Student: How does this antibody Fv sit on its target, a nuclear transport factor 2 family protein from Alphaproteobacteria?

The target: MSGAPAFADWLEIANLKARYCRFLDTKDWDGFAGLFTEGFILDATASGGPRIEGRDAAIASVRTSIEAAKTAHQIHSPEIEVDEDEARAIWAMQDRLLWPGGRTLTGFGHYHERYVREDGVWKIAESRLTRLNLEMTQPSG

The starting design: VH: QITLKESGPTLVKPTQTLTLTCTFSGFEHLHFIVVESWIRQPPGKALEWLASIFLMNVKFYNPSLKSRLTVTKDTSKNQVVLTMTNMDPVDTATYYCARLEIIGGSYWGQGTLVTVSS VL: DIQMTQSPSSLSTSVGDRVTITCRASQDVSIFVAWYQQKPGKAPKLLIYDADKLFSGVASRFSGSGSGTDFTFTISSLQPEDVATYFCQQSNWFPWTFGQGTKLEIK

The predicted pose of the binder on its target:
């Protein structure tokens, strides 16, 4: 494969995941929805959550869970592999969520993702979060 | 419409181990961050929290019963399992499973009465 | 452990009356108090969560308020179907604990 097309795809996928974090944290649900294929699969089973098939159902679940929270999702150290109109990546990630009333969640792990190119645009087709560590705090009395 | 159903034995002899399974269904509006819990109620008495399981199999147990309790979750079967060892007649109670959302309330099963007697 | 103390332990009043039940936590529990209705032989039914939020499908005559240590549950106009035992519960910290209950009856 030539280096220029592979790097352009690499860069577009990296920007895609950066927008994922920004739209999620700013609660830009319309922008967030545009990042995924219609058949998007959200697989939270490795962390004790559900497997959700379908973009709209997955986003509704995420929105219900965190819309009221202040969140920061940070990603780094991607391992991205591109093969024509498909790609996969593993991202190191950290998140911190703060709900009204003082409950917090801080987690460390990896996103395992599959991407497809649709009409010249890369979109997230599947995302699975695995966690190495998870801390939940409750407000102290 | 998430629904919960407890299953397991209704009669247990003293010293035996109780195993209860909670099965979840109705996934149209899944809350992503939830705590699955077991709560019991002895006849005519207050509710008593037993155990909870959270993301990444983070587990919490009632300290007074911790040595007797184990909670596990099988996400492929949508099940949470409670094991309680060394049952005694004082453990006779209705056992409930519940799913508590960090924002959005809670859902309870109908409960199953477990009687501990010879 | 955080003790949840309800008052009164029982209450007898008339259809249409305003009912008030209080719950006091032994330590600050922020807003993380829920109120449940339980009828004999039935599972608890969630009415109010996060101190003042009405659960989906619950009648608007039920309400809650409070934060910190003092919480109030109100039925604005008692109906015959509201005869039950009512419990508060804190979920601020483990172990999660329940109030002892308030038995509500109609005269």
């Amino acid at each position: 494969m030539s280096g220029a097309p592979a790097f352009a795809d690499w860069l577009e996928i990296a920007n895609l995941k950066a927008r994922y974090c920004r739209f999620l944290d700013t609660k830009d649900w319309d922008g967030f929805a545009g990042l995924f294929t219609e058949g998007f699969i959200l697989d939270a089973t490795a962390s004790g959550g559900p497997r959700i098939e379908g973009r709209d159902a997955a986003i509704a679940s995420v929105r219900t869970s965190i819309e009221a929270a202040k969140t920061a999702h940070q990603i780094h150290s991607p391992e991205i592999e591109v093969d024509e109109d498909e790609a996969r990546a593993i991202w190191a990630m950290q998140d911190r969520l703060l709900w009204p009333g003082g409950r917090t969640l801080t987690g460390f792990g990896h996103y395992h993702e599959r991407y497809v190119r649709e009409d010249g645009v890369w979109k997230i087709a599947e995302s699975r979060l695995t966690r190495l560590n998870l801390e939940m705090t409750q407000p102290s009395g | 419409q998430i629904t919960l159903k407890e299953s397991g034995p209704t009669l247990v002899k003293p010293t035996q181990t109780l195993t209860l399974t909670c099965t979840f269904s109705g996934f149209e509006h899944l809350h992503f961050i939830v705590v699955e819990s077991w709560i019991r109620q002895p006849p005519g008495k207050a509710l008593e929290w037993l155990a909870s399981i959270f993301l990444m199999n983070v587990k919490f147990y009632n300290p007074s019963l911790k040595s007797r309790l184990t909670v596990t979750k099988d996400t492929s079967k949508n099940q949470v399992v409670l094991t309680m060892t060394n049952m005694d007649p004082v453990d006779t109670a209705t056992y409930y499973c519940a799913r508590l959302e960090i924002i959005g309330g809670s859902y309870w099963g109908q409960g199953t009465l477990v009687t501990v007697s010879s | 452990d955080i003790q949840m103390t309800q008052s009164p332990s029982s209450l007898s009043t008339s259809v249409g009356d305003r009912v008030t039940i209080t719950c006091r936590a032994s330590q600050d529990v922020s807003i993380f108090v829920a109120w449940y209705q339980q009828k004999p032989g039935k599972a608890p039914k969630l009415l109010i969560y996060d101190a003042d939020k009405l659960f989906s499908g619950v009648a608007s005559r039920f309400s809650g308020s409070g934060s910190g240590t003092d919480f109030t549950f109100t039925i604005s106009s008692l109906q015959p179907e509201d005869v039950a035992t009512y419990f508060c519960q804190q979920s601020n910290w483990f172990p999660w604990t329940f109030g002892q209950g308030t038995k509500l009856e109609i005269k």

Tutor: The heavy chain (HC) lays its first two loops against the target's Ser47 to Ile52 stretch, the helix around Ser65, and strands bearing Trp99 and Leu134. Its third loop meets Trp99 and Arg103. The light chain (LC) covers the loops around Gly101 and Pro139.

Numbering is sequential along each chain, and residues without HC or LC are the target's. All structures and outcomes here are a model's predictions, plausible but untested.

Student: The first variant changes LC Asp28 to Leu and LC Trp93 to Tyr. The aspartate grazes Ser140, and the tryptophan rests on Gln138. Is predicted binding increased, decreased or unchanged?

Tutor: Decreased, so the start remains the current lead. The variant cannot be placed reliably, and this pair alone cannot show which replacement is responsible.

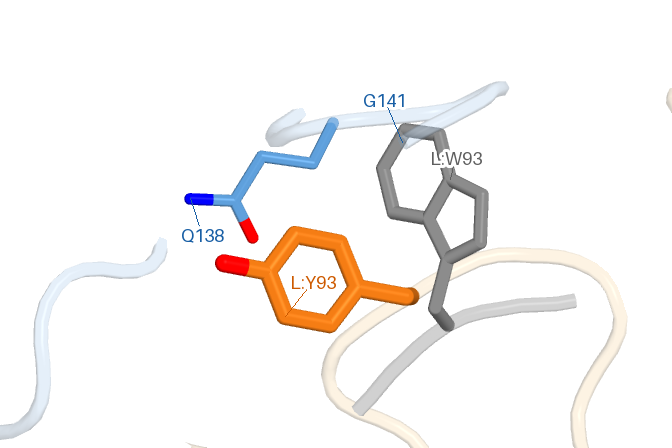
LC Trp93 to Tyr near Gln138 and Gly141, with the old side chain gray, the new one orange and target residues blue. Dashes in these pictures mark polar contacts in a single prediction; the description keeps to bonds found in a majority of the models.

Student: Can LC Trp93 to Tyr alone, at that same Gln138 contact, out-bind the current lead?

Tutor: No, it is predicted to fall far short. Its pose is uncertain, but tryptophan's larger ring system may offer a surface that tyrosine cannot match.

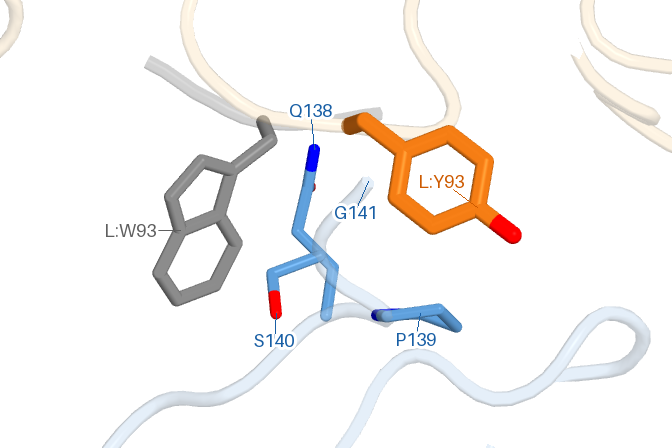
LC Trp93 to Tyr beside target residues Gln138 through Gly141.

Student: HC His31 touches Thr64, while HC Met56 contacts Arg131, Leu132 and Leu134 and shares a backbone hydrogen bond with Ser47. What is your best estimate for HC His31 to Thr with HC Met56 to Glu?

Tutor: Binding weakens, by this estimate, and no dependable pose emerges. A charge beside two leucines could be costly, though losing the histidine may also matter.

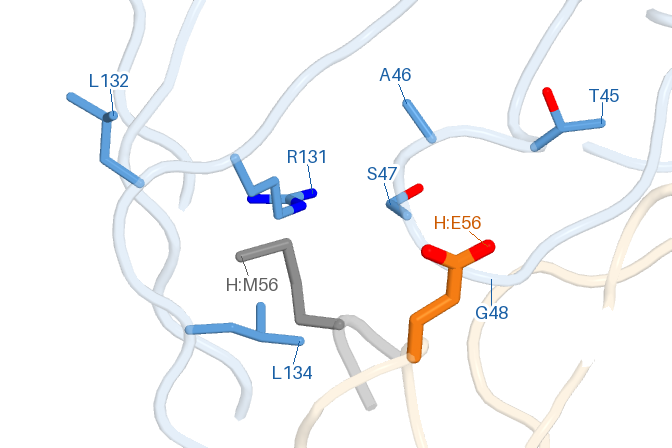
HC Met56 to Glu, laid onto the earlier design's pose, near Ser47, Arg131, Leu132 and Leu134.

Student: HC Phe32 lies against Leu42, Ala44 and Pro50, and HC Ile102 against Trp99 and Arg103. Are HC Phe32 to Leu and HC Ile102 to Leu together likely to make the binder stickier?

Tutor: No, likely about unchanged, so neither is kept. HC Leu32 meets Pro50, Ser61, Val62 and Ser65, while HC Leu102 retains the old partners. Backbone hydrogen bonds to Ser65 and Arg103 persist. Leucine seems a workable hydrophobic stand-in for this pair.

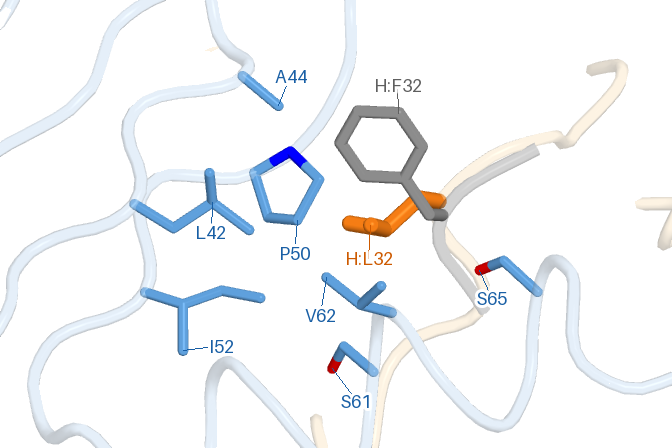
HC Phe32 to Leu among Leu42, Ala44, Pro50, Ser61, Val62 and Ser65.

Student: HC Leu55 touches Leu134, and LC Phe94 has no lasting target contact. How would you classify HC Leu55 to Ile with LC Phe94 to Val?

Tutor: Predicted binding is greatly decreased, with no trustworthy structure to inspect. Both new side chains branch next to the backbone, which might distort either loop.

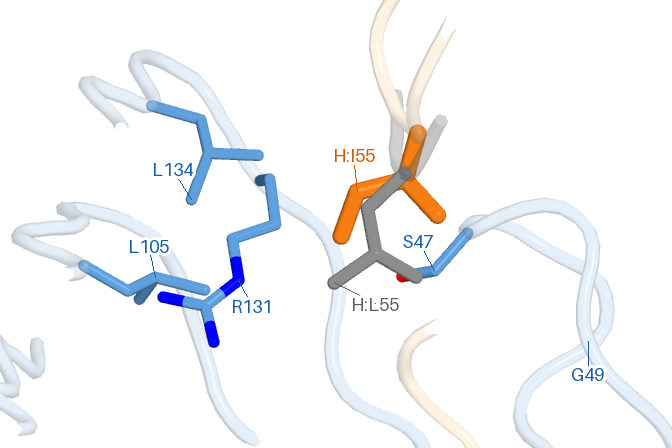
HC Leu55 to Ile near Ser47, Leu105, Arg131 and Leu134.

Student: Next is HC Leu55 to Phe, again at Leu134, with LC Phe32 to Met, where the old ring touches Gly101, Arg103 and Pro139. Can this variant out-bind the current lead?

Tutor: No, it falls far short in the prediction, and its placement is unresolved. Crowding near Leu134 or loss of the flat LC ring could be responsible.

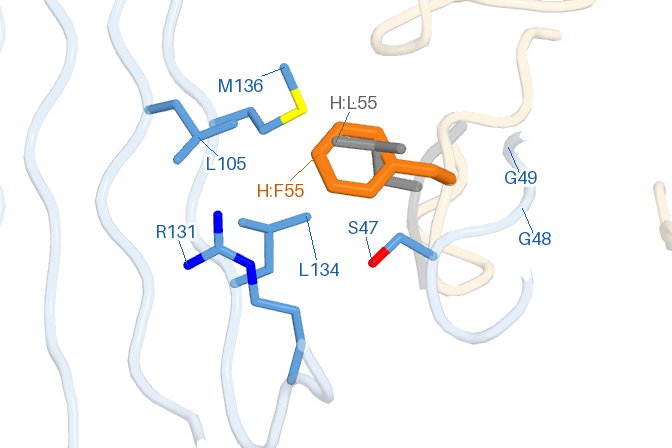
HC Leu55 to Phe near Ser47, Gly48, Leu134 and Met136.

Student: Would you estimate that HC Ile102 to Phe with LC Phe32 to Glu strengthens, weakens or preserves binding? Both old residues touch Arg103, with Trp99 and Gly101 among their respective partners.

Tutor: It weakens sharply, by this estimate. Glutamate might seem suited to Arg103, but no reliable pose supports a salt bridge. Lost aromatic packing and added HC bulk are both possible causes.

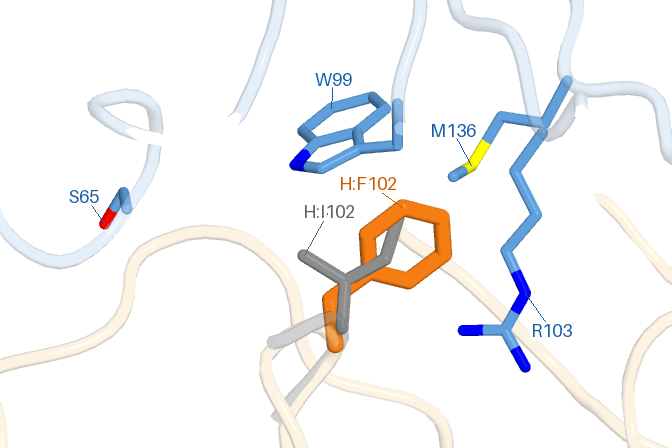
HC Ile102 to Phe near Ser65, Trp99, Arg103 and Met136.

Student: HC Ile33 sits against Trp99 and Leu105. Is HC Ile33 to Tyr likely to make the binder stickier?

Tutor: Yes, likely much stickier, and this becomes the current lead. Tyrosine keeps both partners and also reaches Ser65, Ile66 and Leu97. Its ring probably fills space between helix and strands, outweighing the loss of HC Met56's backbone bond to Ser47.

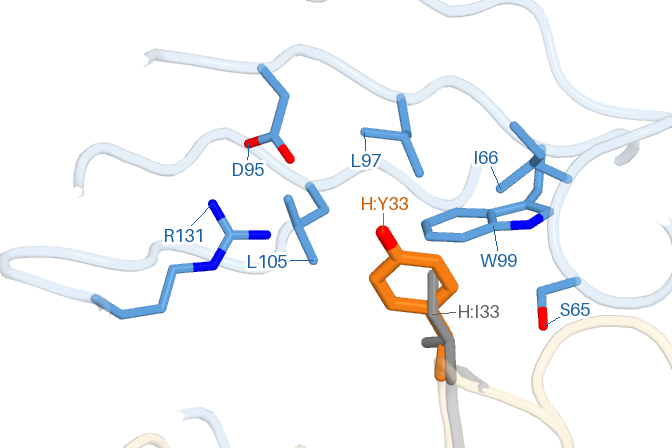
HC Ile33 to Tyr among Ser65, Ile66, Leu97, Trp99 and Leu105.

Student: With that tyrosine spanning helix and strands, HC Phe54 touches Leu105, Leu134 and Met136. Is binding increased, decreased or unchanged by HC Tyr33 to Phe with HC Phe54 to Val?

Tutor: Greatly decreased, as computed, so the current lead stands. HC Phe33 keeps the tyrosine's partners, but HC Val54 reaches only Met136, although HC Leu55 picks up Leu105. That suggests valine is too small for this hydrophobic patch, but the missing hydroxyl could contribute.

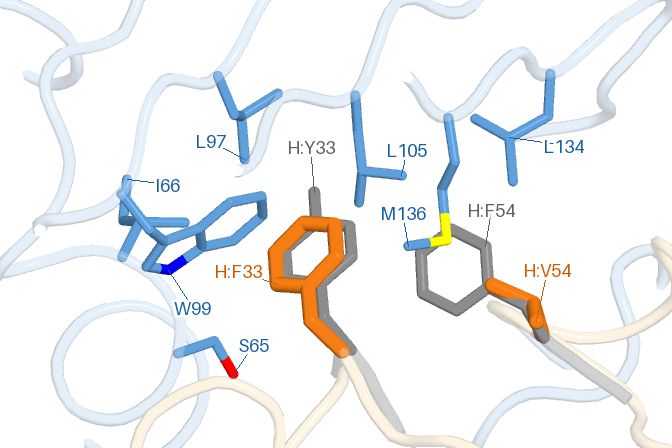
HC Tyr33 to Phe and HC Phe54 to Val near Ile66, Trp99, Leu105, Leu134 and Met136.

Student: LC Phe94 still makes no consistent contact with the target. Can the LC Phe94 to Met variant out-bind the current lead?

Tutor: No, it is expected to fall far short. Methionine touches Gln138 and forms a backbone hydrogen bond with Pro139, and LC Trp93 gains Pro139 through Gly141, while LC Ser30 loses its bond to Gly101. These contacts do not readily explain the drop. Perhaps phenylalanine supports the binder's own loop.

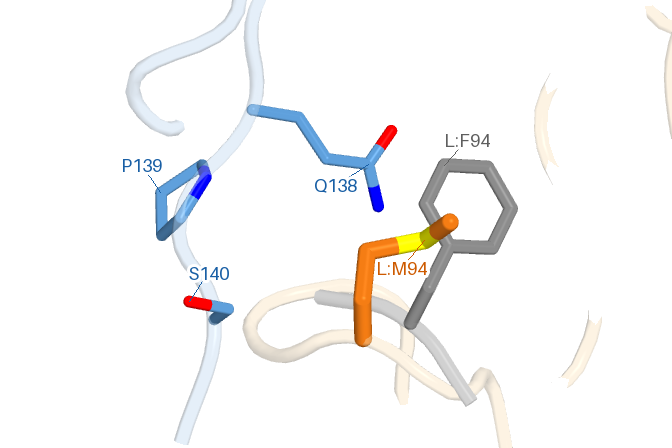
LC Phe94 to Met near Gln138, Pro139 and Ser140, with the old binder laid onto the new pose.

Student: In the current lead, HC Val58 touches Leu134, and LC Phe32 touches Gly101 and Arg103. What is your estimate for HC Val58 to Lys with LC Phe32 to Tyr?

Tutor: Binding strengthens, by this estimate, and both join the current lead. Each keeps its packing and adds hydrogen bonds to the target's backbone, lysine at Leu134 and tyrosine along Pro100 through Arg103. HC Met56 regains its Ser47 bond, and LC Ile31 meets Pro100. Satisfying exposed backbone groups probably helps, though neither replacement can be credited separately.

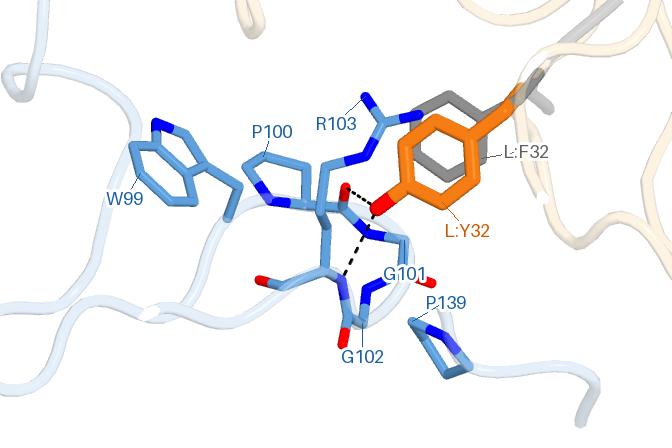
LC Phe32 to Tyr beside target residues Trp99 through Arg103 and Pro139.

Student: HC Ile103 leans on Trp99. Is HC Ile103 to Gly likely to make the binder stickier?

Tutor: Yes, likely stickier, and it is carried forward. Glycine only brushes Ala68 and Trp99, and HC Ile102 stops packing against Arg103, while LC Tyr32 and LC Asn92 gain Pro139. The local contacts offer little explanation, but less bulk or a freer backbone may let the binder settle better.

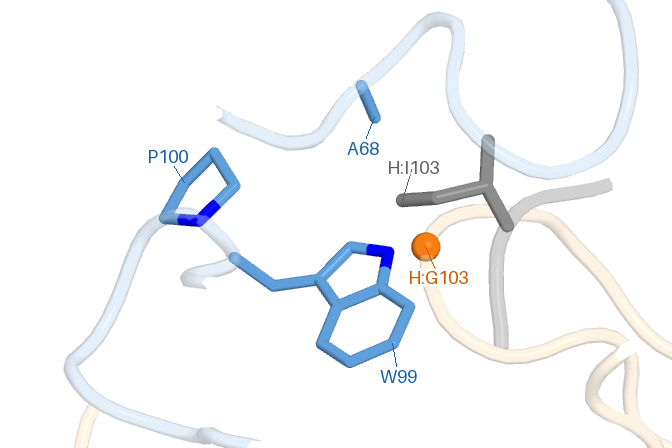
HC Ile103 to Gly near Ala68, Trp99 and Pro100.

Student: LC Ile31 rests on Pro100 and Gly101. How would you classify LC Ile31 to Leu?

Tutor: Predicted binding is essentially unchanged, so isoleucine stays. Leucine covers the same residues, and LC Asn92 adds a backbone hydrogen bond to Gln138. This spot apparently accepts either shape.

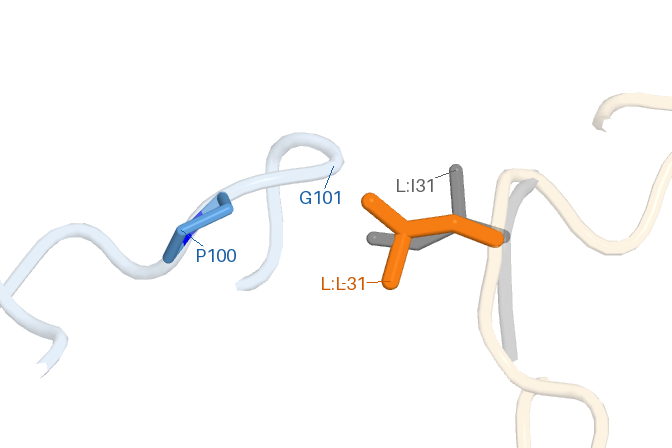
LC Ile31 to Leu beside Pro100 and Gly101.

Student: HC Val35 has no regular partner on the target. Can the HC Val35 to Ile variant out-bind the current lead?

Tutor: No, it roughly ties in the prediction, and valine stays. Isoleucine reaches Met136, but HC Lys58 loses its packing on Leu134, and LC Trp93 trades Gln138 for Pro139 and Ser140. The gains and losses may cancel.

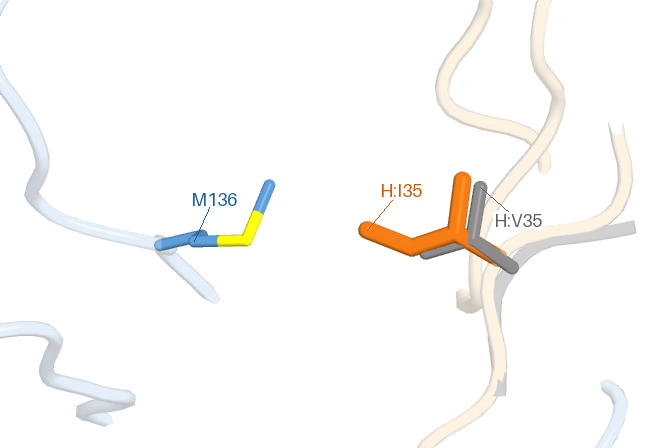
HC Val35 to Ile beside Met136.

Student: Which design ranks best overall?

Tutor: The one combining HC Ile33 to Tyr, HC Val58 to Lys, HC Ile103 to Gly and LC Phe32 to Tyr. It is predicted to bind far better than the start, with a confidently modelled interface.

Its sequence: VH: QITLKESGPTLVKPTQTLTLTCTFSGFEHLHFYVVESWIRQPPGKALEWLASIFLMNKKFYNPSLKSRLTVTKDTSKNQVVLTMTNMDPVDTATYYCARLEIGGGSYWGQGTLVTVSS VL: DIQMTQSPSSLSTSVGDRVTITCRASQDVSIYVAWYQQKPGKAPKLLIYDADKLFSGVASRFSGSGSGTDFTFTISSLQPEDVATYFCQQSNWFPWTFGQGTKLEIK

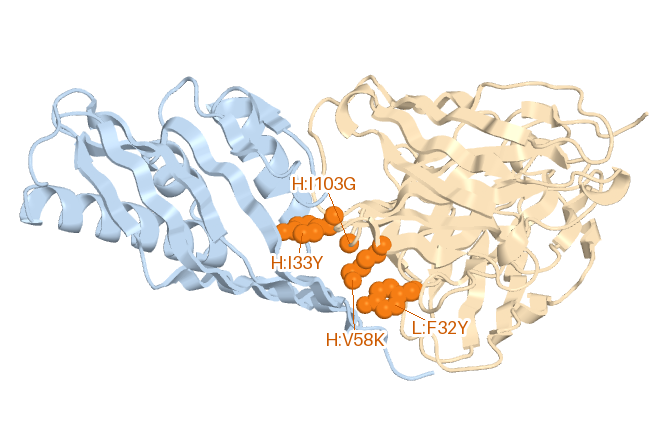
The final complex, with the target pale blue, the binder pale orange and side chains that differ from the start as orange spheres.

Student: What does this target want from a binder?

Tutor: The predictions favor broad hydrophobic packing supported by hydrogen bonds to the target's backbone. The clearest preference is for a large aromatic, HC Tyr33, between Ser65 and Trp99. Nearby, HC Phe54, HC Leu55 and HC Met56 cover the patch around Leu105, Leu134 and Met136, while HC Phe32 and HC Ile102 supply hydrophobic contacts at Pro50 and Trp99.

They also favor the donors HC Lys58 and LC Tyr32 as a pair, tiny HC Gly103, and keeping both LC Trp93 and LC Phe94, even though the latter lacks a steady target contact.

They argue against LC Tyr93 and LC Met94. Less certainly, because these come paired with other replacements, they discourage shrinking HC Phe54, reshaping HC Leu55, putting an acid in place of HC Met56, enlarging HC Ile102, or removing the ring at LC position 32.